The target is a pyridoxamine 5'-phosphate oxidase N-terminal domain-containing protein from Eubacteriales.

Target sequence: MNKAYEFLKGCGTFFYSTVDGDKPRVRPFGFLMMFEDKLYFGMGKQKESFKQTVANPNVELCALNKDNAWIRVRGTAVLDDRQEVMDAVFETSPMLKNIYNEKTGNVLGNFYLKDGYAEIADMRGNFESFTF

Starting antibody Fv, numbered sequentially along each chain: VH: QITLKESGPTLVKPTQTLTLTCSFSGFGVSIADADIGWIRQPPGKALEWLALIWGDDFKFHTTSLKTRLTISKDTSKNQVVLTMTNMDPVDTATYYCARLSHGKHEFGLFYDIWGQGTTVTVSS VL: ELVLTQPPSVSAAPGQKVTISCSGSSSNLLAGYVSWYQQLPGTAPKLLIYDDDERASGIPDRFSGSKSGTSATLGITGLQTGDEADYYCGTVDLRQETWVFGGGTELTVL

Predicted complex (target, then binder):
Amino acid sequence: MNKAYEFLKGCGTFFYSTVDGDKPRVRPFGFLMMFEDKLYFGMGKQKESFKQTVANPNVELCALNKDNAWIRVRGTAVLDDRQEVMDAVFETSPMLKNIYNEKTGNVLGNFYLKDGYAEIADMRGNFESFTF
Amino acid sequence: QITLKESGPTLVKPTQTLTLTCSFSGFGVSIADADIGWIRQPPGKALEWLALIWGDDFKFHTTSLKTRLTISKDTSKNQVVLTMTNMDPVDTATYYCARLSHGKHEFGLFYDIWGQGTTVTVSS
Amino acid sequence: ELVLTQPPSVSAAPGQKVTISCSGSSSNLLAGYVSWYQQLPGTAPKLLIYDDDERASGIPDRFSGSKSGTSATLGITGLQTGDEADYYCGTVDLRQETWVFGGGTELTVL
């Protein structure tokens, strides 16, 4: 049971941070899954976010829930091109199969977080941190 | 050139099951490679999305009608079939099928080809 | 789940311009792209704009689309009486894996 996954899933949209040389970049993402006890996410291989993640795998996810508590999740992104990962992604979100296929020409790159660290906080002084 | 055409009954009694067919035609085309959605429009009202079938038989349905809708593909006839159970007068509408397509962006989805629509009246 | 809100009606005189807004109920609109559809009286909808701002084939350049934040806008310049129609925005709801249309906007050319 992964608390970071459950928190991020409950938020829906999360912001994915990457490094581009010495500059920060961030954009919204909406897909997560647990597979083989690891937290997976993905993006199209043509995206700047993919190139940045491969070039520097130090990444962070951030989201705010409906109670104005937030999570920050960081770790090392590991590219995982195994077919069983892709199959699990498409079982979790079948709509992605319509987006990433030979007909569209879009190719999905899947990563999991290694050495995950999470912080959950709010404006009332509550704070919790853990590794995964 | 690709065209879509809806067919089915124009009058259905309450509680009956509606079956609509979307015929996919054009030079050198197959329904196996197409993503087809169904959209309805009650008289004087907005478009309401109903369902989508993916080329490899994946199916998506509007949440509120999920238990009443079945969508399937008959590749031998180049058709998509929508079935809707337990019809009620509020289901009176024009029913369209349309092709889902992709733009330059991964999440740039849109319906680019529409059938002319078929009007279904649900009345005793 | 995502709801797209449009004004129920807009109007303008021939030759003028009009904009039609499409507002999302959540930040999920930021990840999805908006398409716009024209429905002339008694006809099926027709695609006007896809990918927020790309015109469909055969659509004149007086039709334009844009998106900022959680809101998308259809712009029509040089209004003609033939533009009287209902206009719908649409997008994918990635969380629910469904599609959603806006409530539609009736354009009257006075």
């Amino acid at each position: 049971m992964n608390k970071a996954y459950e928190f991020l899933k409950g938020c829906g949209t999360f912001f994915y941070s990457t490094v581009d040389g010495d500059k920060p970049r961030v954009r919204p993402f909406g897909f997560l899954m647990m597979f083989e006890d690891k937290l997976y996410f993905g993006m199209g291989k043509q995206k700047e976010s993919f190139k940045q993640t491969v070039a520097n795998p130090n990444v962070e996810l951030c989201a705010l829930n409906k109670d104005n508590a937030w999570i920050r999740v960081r770790g090392t992104a590991v590219l995982d091109d195994r077919q069983e990962v892709m199959d699990a992604v498409f079982e979790t979100s079948p709509m992605l199969k319509n987006i990433y296929n030979e007909k569209t020409g879009n190719v999905l790159g899947n990563f999991y977080l290694k050495d995950g660290y999470a912080e959950i906080a709010d404006m009332r002084g509550n704070f919790e941190s853990f590794t995964f | 050139q690709i065209t879509l055409k809806e067919s089915g009954p124009t009058l259905v009694k309450p509680t009956q099951t509606l079956t609509l067919t979307c015929s996919f035609s054009g030079f050198g085309v197959s329904i196996a490679d197409a993503d087809i959605g169904w959209i309805r429009q009650p008289p004087g009202k907005a478009l309401e999305w109903l369902a989508l079938i993916w080329g490899d038989d994946f199916k998506f349905h509007t949440t509120s009608l999920k238990t009443r809708l079945t969508i399937s593909k008959d590749t031998s006839k180049n058709q998509v079939v929508l079935t809707m159970t337990n019809m009620d007068p509020v289901d009176t509408a024009t029913y369209y099928c349309a092709r889902l397509s992709h733009g330059k962006h991964e999440f740039g989805l849109f319906y680019d080809i529409w059938g002319q629509g078929t009007t279904v009246t649900v009345s005793s | 789940e995502l709801v797209l809100t449009q004004p129920p009606s807009v109007s303008a005189a021939p030759g003028q311009k009009v904009t039609i807004s499409c507002s999302g109920s959540s930040s999920n609109l930021l990840a999805g792209y908006v398409s716009w559809y024209q429905q002339l009286p008694g006809t099926a909808p027709k695609l006007l704009i896809y990918d927020d701002d790309e015109r469909a084939s055969g659509i004149p350049d007086r039709f334009s689309g844009s998106k900022s934040g959680t809101s998308a806008t259809l712009g029509i310049t040089g209004l003609q009486t033939g533009d009287e129609a209902d206009y719908y925005c649409g997008t994918v709801d990635l969380r629910q894996e469904t599609w959603v249309f806006g409530g539609g906007t009736e354009l009257t050319v006075l």

All structures and effects described here come from computation, not from experiment.

## Variant 1: VL Glu97Asp

VL Glu97Asp, in CDR-L3, ranks worse than the starting design, which remains the running best. The glutamate lies against target Ser93 and Met95, hydrogen bonding to Ser93 and to the Met95 backbone. Aspartate keeps the charge but is one methylene shorter. It may fall short of these partners, although the variant is not modelled reliably enough to confirm this.

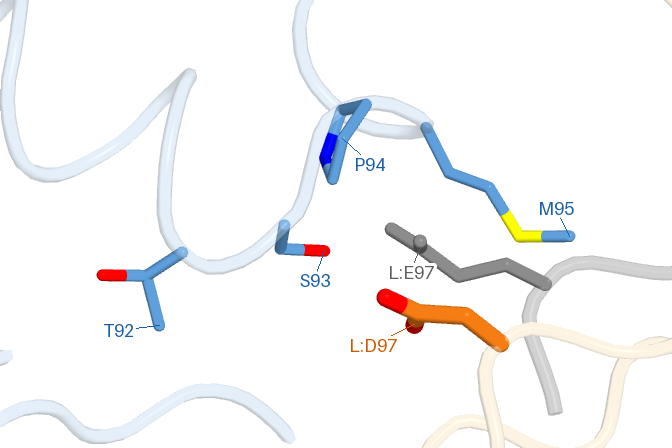
VL Glu97Asp, with the old side chain in gray, the new one in orange and target Thr92, Ser93, Pro94 and Met95 in blue. Only one of the repeated predictions is pictured each time, with dashes for its possible hydrogen bonds; the description keeps to bonds found in a majority of the models.

## Variant 2: VH His102Asn

With VH His102Asn, in CDR-H3, predicted affinity falls. The histidine rests against target Thr104, while the placement of the asparagine is uncertain. A small amide plausibly offers the threonine less packing surface than an imidazole ring does.

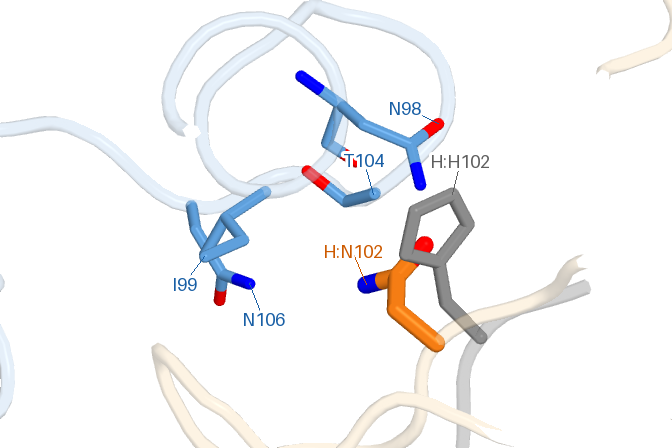
VH His102Asn beside target Asn98, Ile99, Thr104 and Asn106.

## Variant 3: VH Glu106Arg

VH Glu106Arg is disfavored by the calculation. This CDR-H3 glutamate forms a salt bridge with target Lys47 and hydrogen bonds to Gln46, Tyr100 and the Gly44 backbone. It also packs among target Lys47, Ile99, Tyr100 and Asn106. No dependable structure emerges for arginine, but a longer, positive side chain would be expected to repel the lysine and could not accept the same hydrogen bonds.

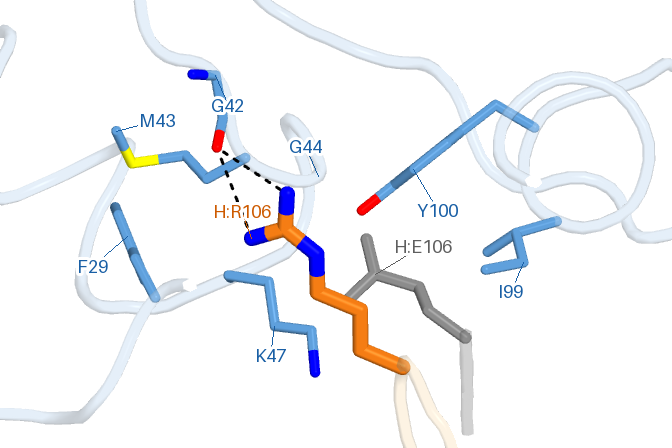
VH Glu106Arg among target residues including Gly44, Lys47, Ile99 and Tyr100.

## Variant 4: VL Glu97His

Predicted affinity decreases with VL Glu97His. The model leaves the new contacts unresolved. Histidine can form hydrogen bonds, but its rigid, largely neutral ring is probably a poor substitute for a flexible carboxylate next to target Ser93 and the Met95 backbone.

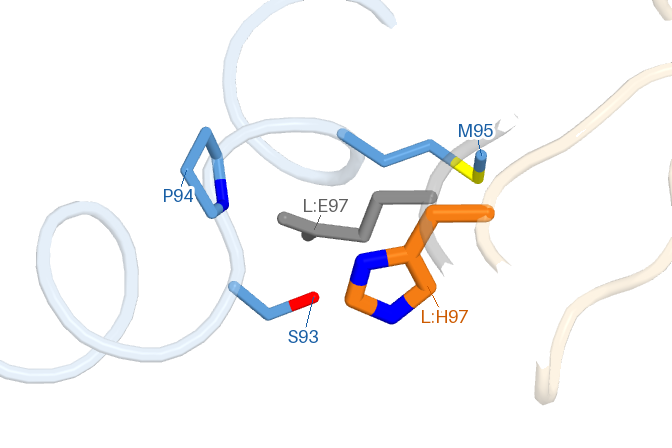
VL Glu97His with target Ser93, Pro94 and Met95.

## Variant 5: VH Asp56Gln

VH Asp56Gln, in CDR-H2, ranks worse than the running best. The aspartate makes a salt bridge with target Lys97, which neutral glutamine cannot reproduce. Loss of that pairing is a likely cause, though without a trustworthy pose it cannot be separated from the effect of a longer side chain.

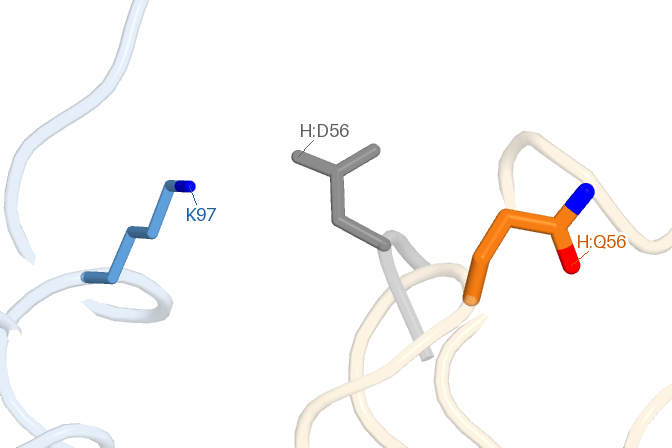
VH Asp56Gln laid onto the earlier design's pose, next to target Lys97.

## Variant 6: VH Glu106Asp

Predicted affinity falls with VH Glu106Asp. The bound geometry is uncertain, but the result suggests that negative charge alone is insufficient here. The shorter aspartate may be unable to engage target Gly44, Gln46, Lys47 and Tyr100 at once, as glutamate does.

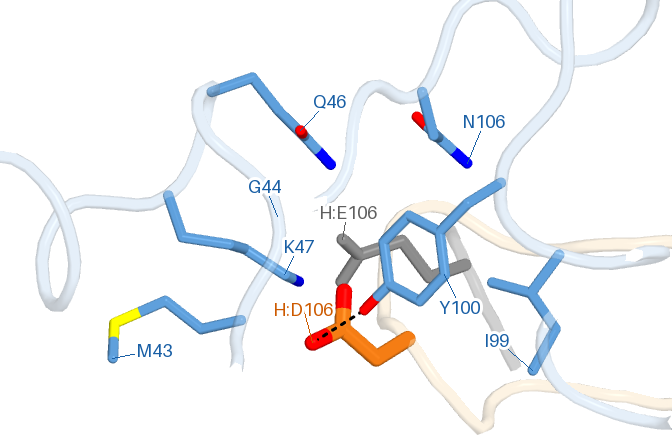
VH Glu106Asp near target Gly44, Gln46, Lys47 and Tyr100.

## Variant 7: VL Glu97Tyr

The calculation disfavors VL Glu97Tyr and does not settle on a binding arrangement for it. Tyrosine carries its hydroxyl at the far end of a bulky ring, probably out of position for the hydrogen bonds that glutamate makes with target Ser93 and Met95.

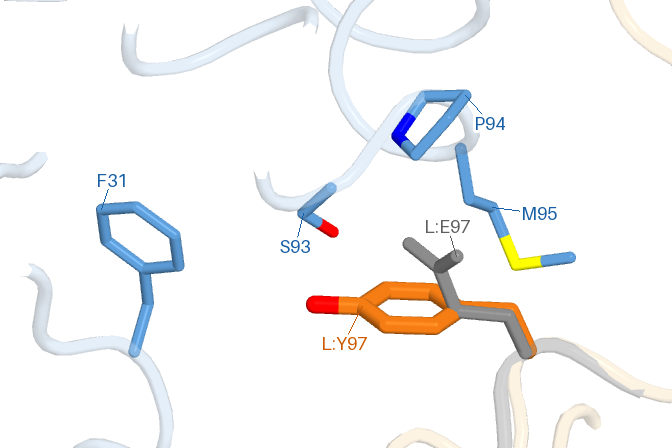
VL Glu97Tyr superimposed on the earlier design's pose, with target Phe31, Ser93, Pro94 and Met95.

## Variant 8: VH Phe107Ile

VH Phe107Ile, in CDR-H3, ranks worse. The phenylalanine covers a hydrophobic patch formed by target Leu96 and Ile99. Isoleucine cannot be placed with confidence. It is also nonpolar, but its smaller, β-branched side chain may fill this space less well.

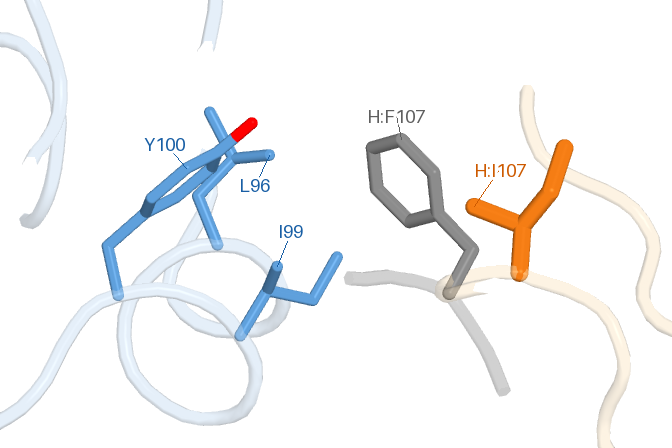
VH Phe107Ile alongside target Leu96, Ile99 and Tyr100.

## Variant 9: VH Glu106Leu

With VH Glu106Leu, predicted affinity decreases. Leucine has roughly the bulk of glutamate but cannot pair with target Lys47 or hydrogen bond to Gln46 and Tyr100. Its own contacts remain undetermined. Together with the arginine and aspartate variants, the result suggests that this site needs both the carboxylate and its reach.

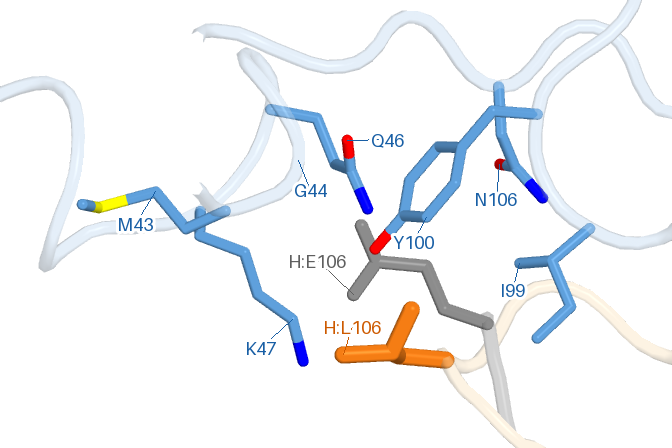
VH Glu106Leu overlaid on the earlier design's pose, near target Gln46, Lys47, Ile99 and Tyr100.

## Variant 10: VL Ser27Ala

VL Ser27Ala, in CDR-L1, ranks about the same and is not carried forward. The serine only grazes target Thr13, which may be why removing its hydroxyl matters little. The variant's structure is too uncertain to say more.

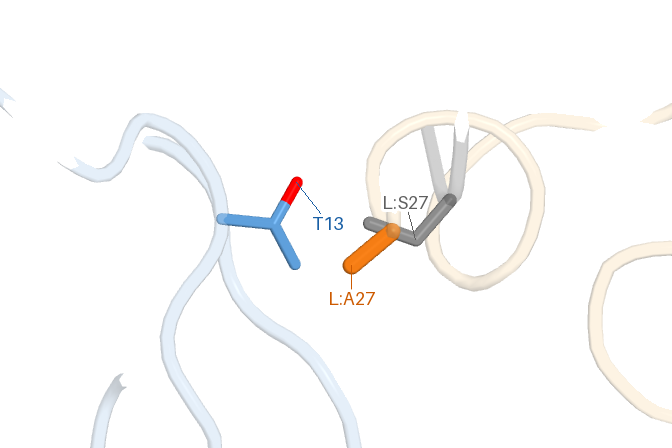
VL Ser27Ala next to target Thr13.

## Variant 11: VH Phe58Leu

Predicted affinity rises with VH Phe58Leu, in CDR-H2, and this variant becomes the running best. Phenylalanine lies against target Pro94 and Lys97, whereas leucine keeps Pro94 and exchanges Lys97 for Asn98. Elsewhere, the VH Trp54 backbone gains a hydrogen bond to target Asn98, and VH His102 loses contact with target Thr104. The smaller hydrophobic side chain may let the loop settle more comfortably against this target helix.

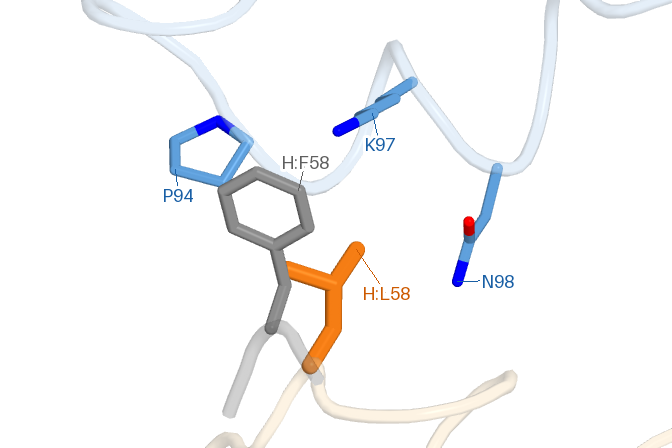
VH Phe58Leu with target Pro94, Lys97 and Asn98.

## Variant 12: VL Glu97Phe

VL Glu97Phe ranks worse than the new running best. Phenylalanine still touches target Met95 but gives up the hydrogen bond to its backbone and the contact with Ser93. The pose shifts, separating VH Phe107 from target Leu96, VL Ser27 from target Thr13 and VL Leu30 from target Phe15.

In exchange, the VH Asp33 backbone hydrogen bonds to target Lys103, and VH Leu58 and His102 meet target Met95 and Thr104, respectively. These gains apparently do not compensate, consistent with the glutamate helping to hold the Fv in position.

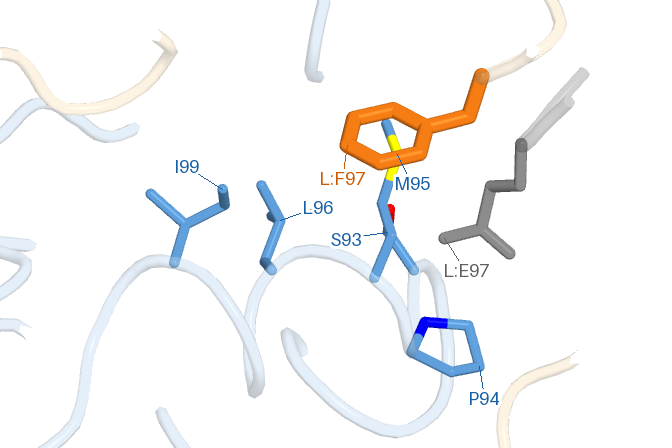
VL Glu97Phe beside target Ser93, Pro94, Met95, Leu96 and Ile99.

## Variant 13: VH Phe60Ser

VH Phe60Ser, in CDR-H2, is favored by the calculation and joins VH Phe58Leu in the running best. The phenylalanine leans on target Met95, while serine makes no persistent target contact, so its own interactions do not explain the gain.

Removing the ring may instead give other residues room to adjust. VH Phe107 now reaches target Met95, and VH His102 regains target Thr104. Target Asn98 hydrogen bonds to VH Asp56 in place of the VH Trp54 backbone.

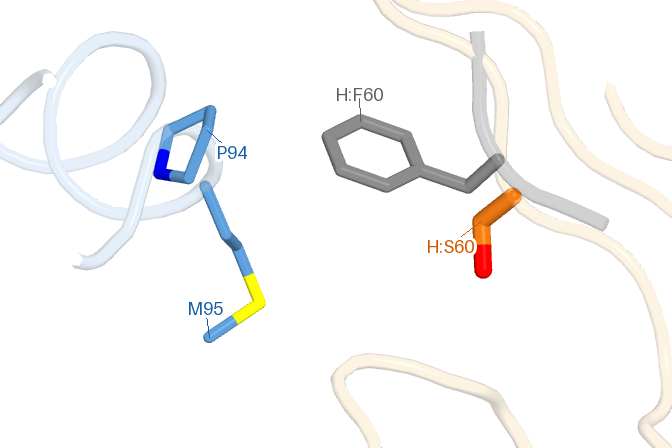
VH Phe60Ser with target Pro94 and Met95.

## Variant 14: VH Leu58Asp

Predicted affinity falls with VH Leu58Asp, so leucine is retained. Both side chains contact target Pro94. The new aspartate and VH Asp56 each gain a salt bridge to target Lys97, while VH Leu109 parts from target Ile99. The salt bridges may not repay the cost of desolvating a carboxylate against proline and placing two acidic residues close together.

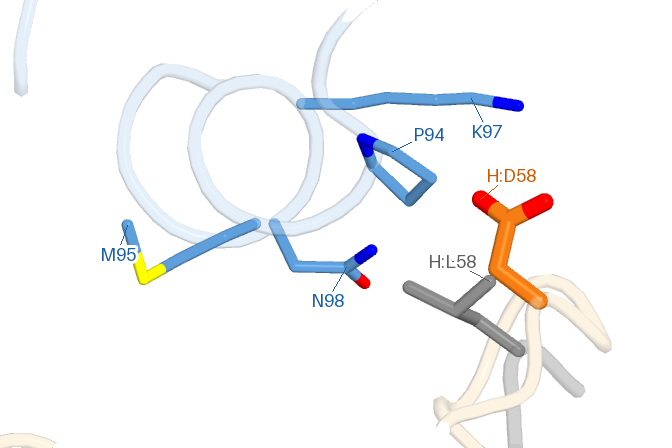
VH Leu58Asp near target Pro94, Met95, Lys97 and Asn98.

## Variant 15: VL Ala31Ile

VL Ala31Ile, in CDR-L1, ranks far better and is carried into the running best. Alanine touches only target Pro28, whereas isoleucine extends across both Pro28 and Phe29. The larger side chain probably buries more nonpolar surface on this target strand, and it does so without displacing other contacts.

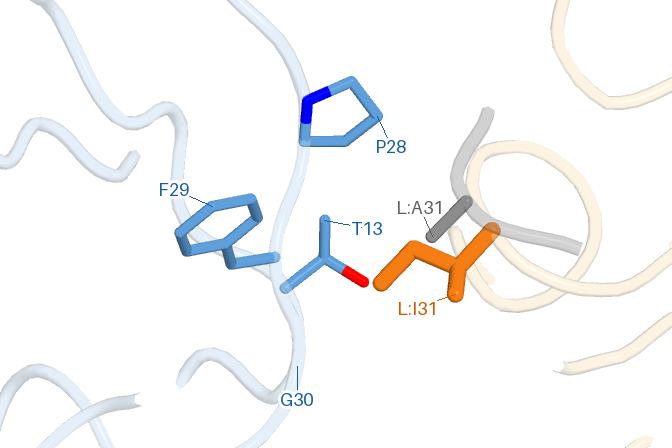
VL Ala31Ile alongside target Thr13, Pro28, Phe29 and Gly30.

## Variant 16: VH Trp54Phe

With VH Trp54Phe, in CDR-H2, predicted affinity decreases and the running best is unchanged. Tryptophan spans target Met95 and Asn98, while phenylalanine keeps Asn98 but trades Met95 for Pro94. Target Asn98 gains hydrogen bonds with VH Asp35 and, through its backbone, VH His102, but loses the one with VH Asp56.

VH Leu58 picks up target Lys97, yet VH Leu109 leaves target Ile99 and VL Val92 leaves target Met95. The larger indole thus appears to support hydrophobic packing that the new contacts cannot replace.

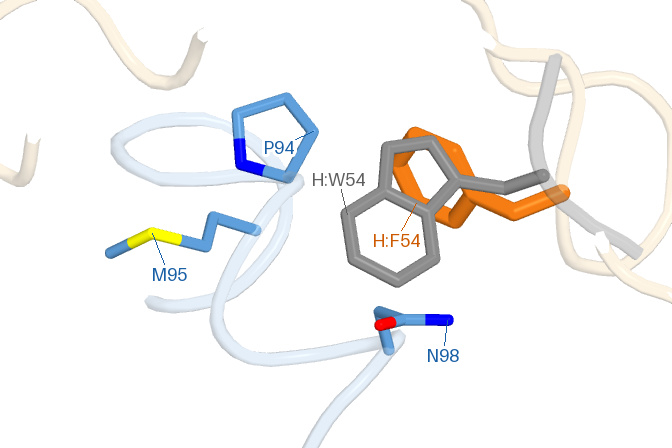
VH Trp54Phe with target Pro94, Met95 and Asn98.

## Final design and target preferences

The best design overall is VH Phe58Leu + VH Phe60Ser + VL Ala31Ile. It ranks far better than the start, and its interface is predicted with confidence.

Final sequence: VH: QITLKESGPTLVKPTQTLTLTCSFSGFGVSIADADIGWIRQPPGKALEWLALIWGDDLKSHTTSLKTRLTISKDTSKNQVVLTMTNMDPVDTATYYCARLSHGKHEFGLFYDIWGQGTTVTVSS VL: ELVLTQPPSVSAAPGQKVTISCSGSSSNLLIGYVSWYQQLPGTAPKLLIYDDDERASGIPDRFSGSKSGTSATLGITGLQTGDEADYYCGTVDLRQETWVFGGGTELTVL

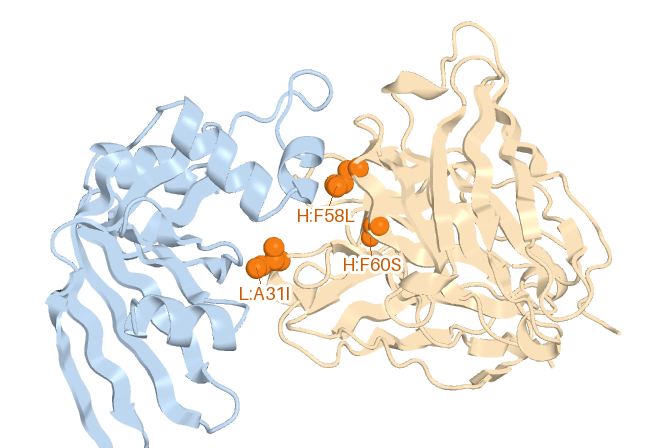
The final complex, with the target in pale blue, the binder in pale orange and the side chains that differ from the start as orange spheres.

The predictions favor two glutamates as polar anchors: VH Glu106 facing target Gln46, Lys47 and Tyr100, and VL Glu97 facing target Ser93 and the Met95 backbone. Along the target helix from Pro94 to Ile99, they favor large aromatics at VH Trp54 and Phe107, a medium-sized aliphatic residue at VH Leu58 and a small one at VH Ser60. VH Asp56 and His102, beside target Asn98 and Thr104, are preferred to the amides tried. The largest predicted gain comes from a branched hydrophobic side chain, VL Ile31, over target Pro28 and Phe29.

The calculations argue against shortening either glutamate or removing its negative charge, shrinking VH Trp54 or Phe107, and keeping phenylalanine at VH positions 58 and 60. They also disfavor trading the nonpolar packing of VH Leu58 for a salt bridge with target Lys97.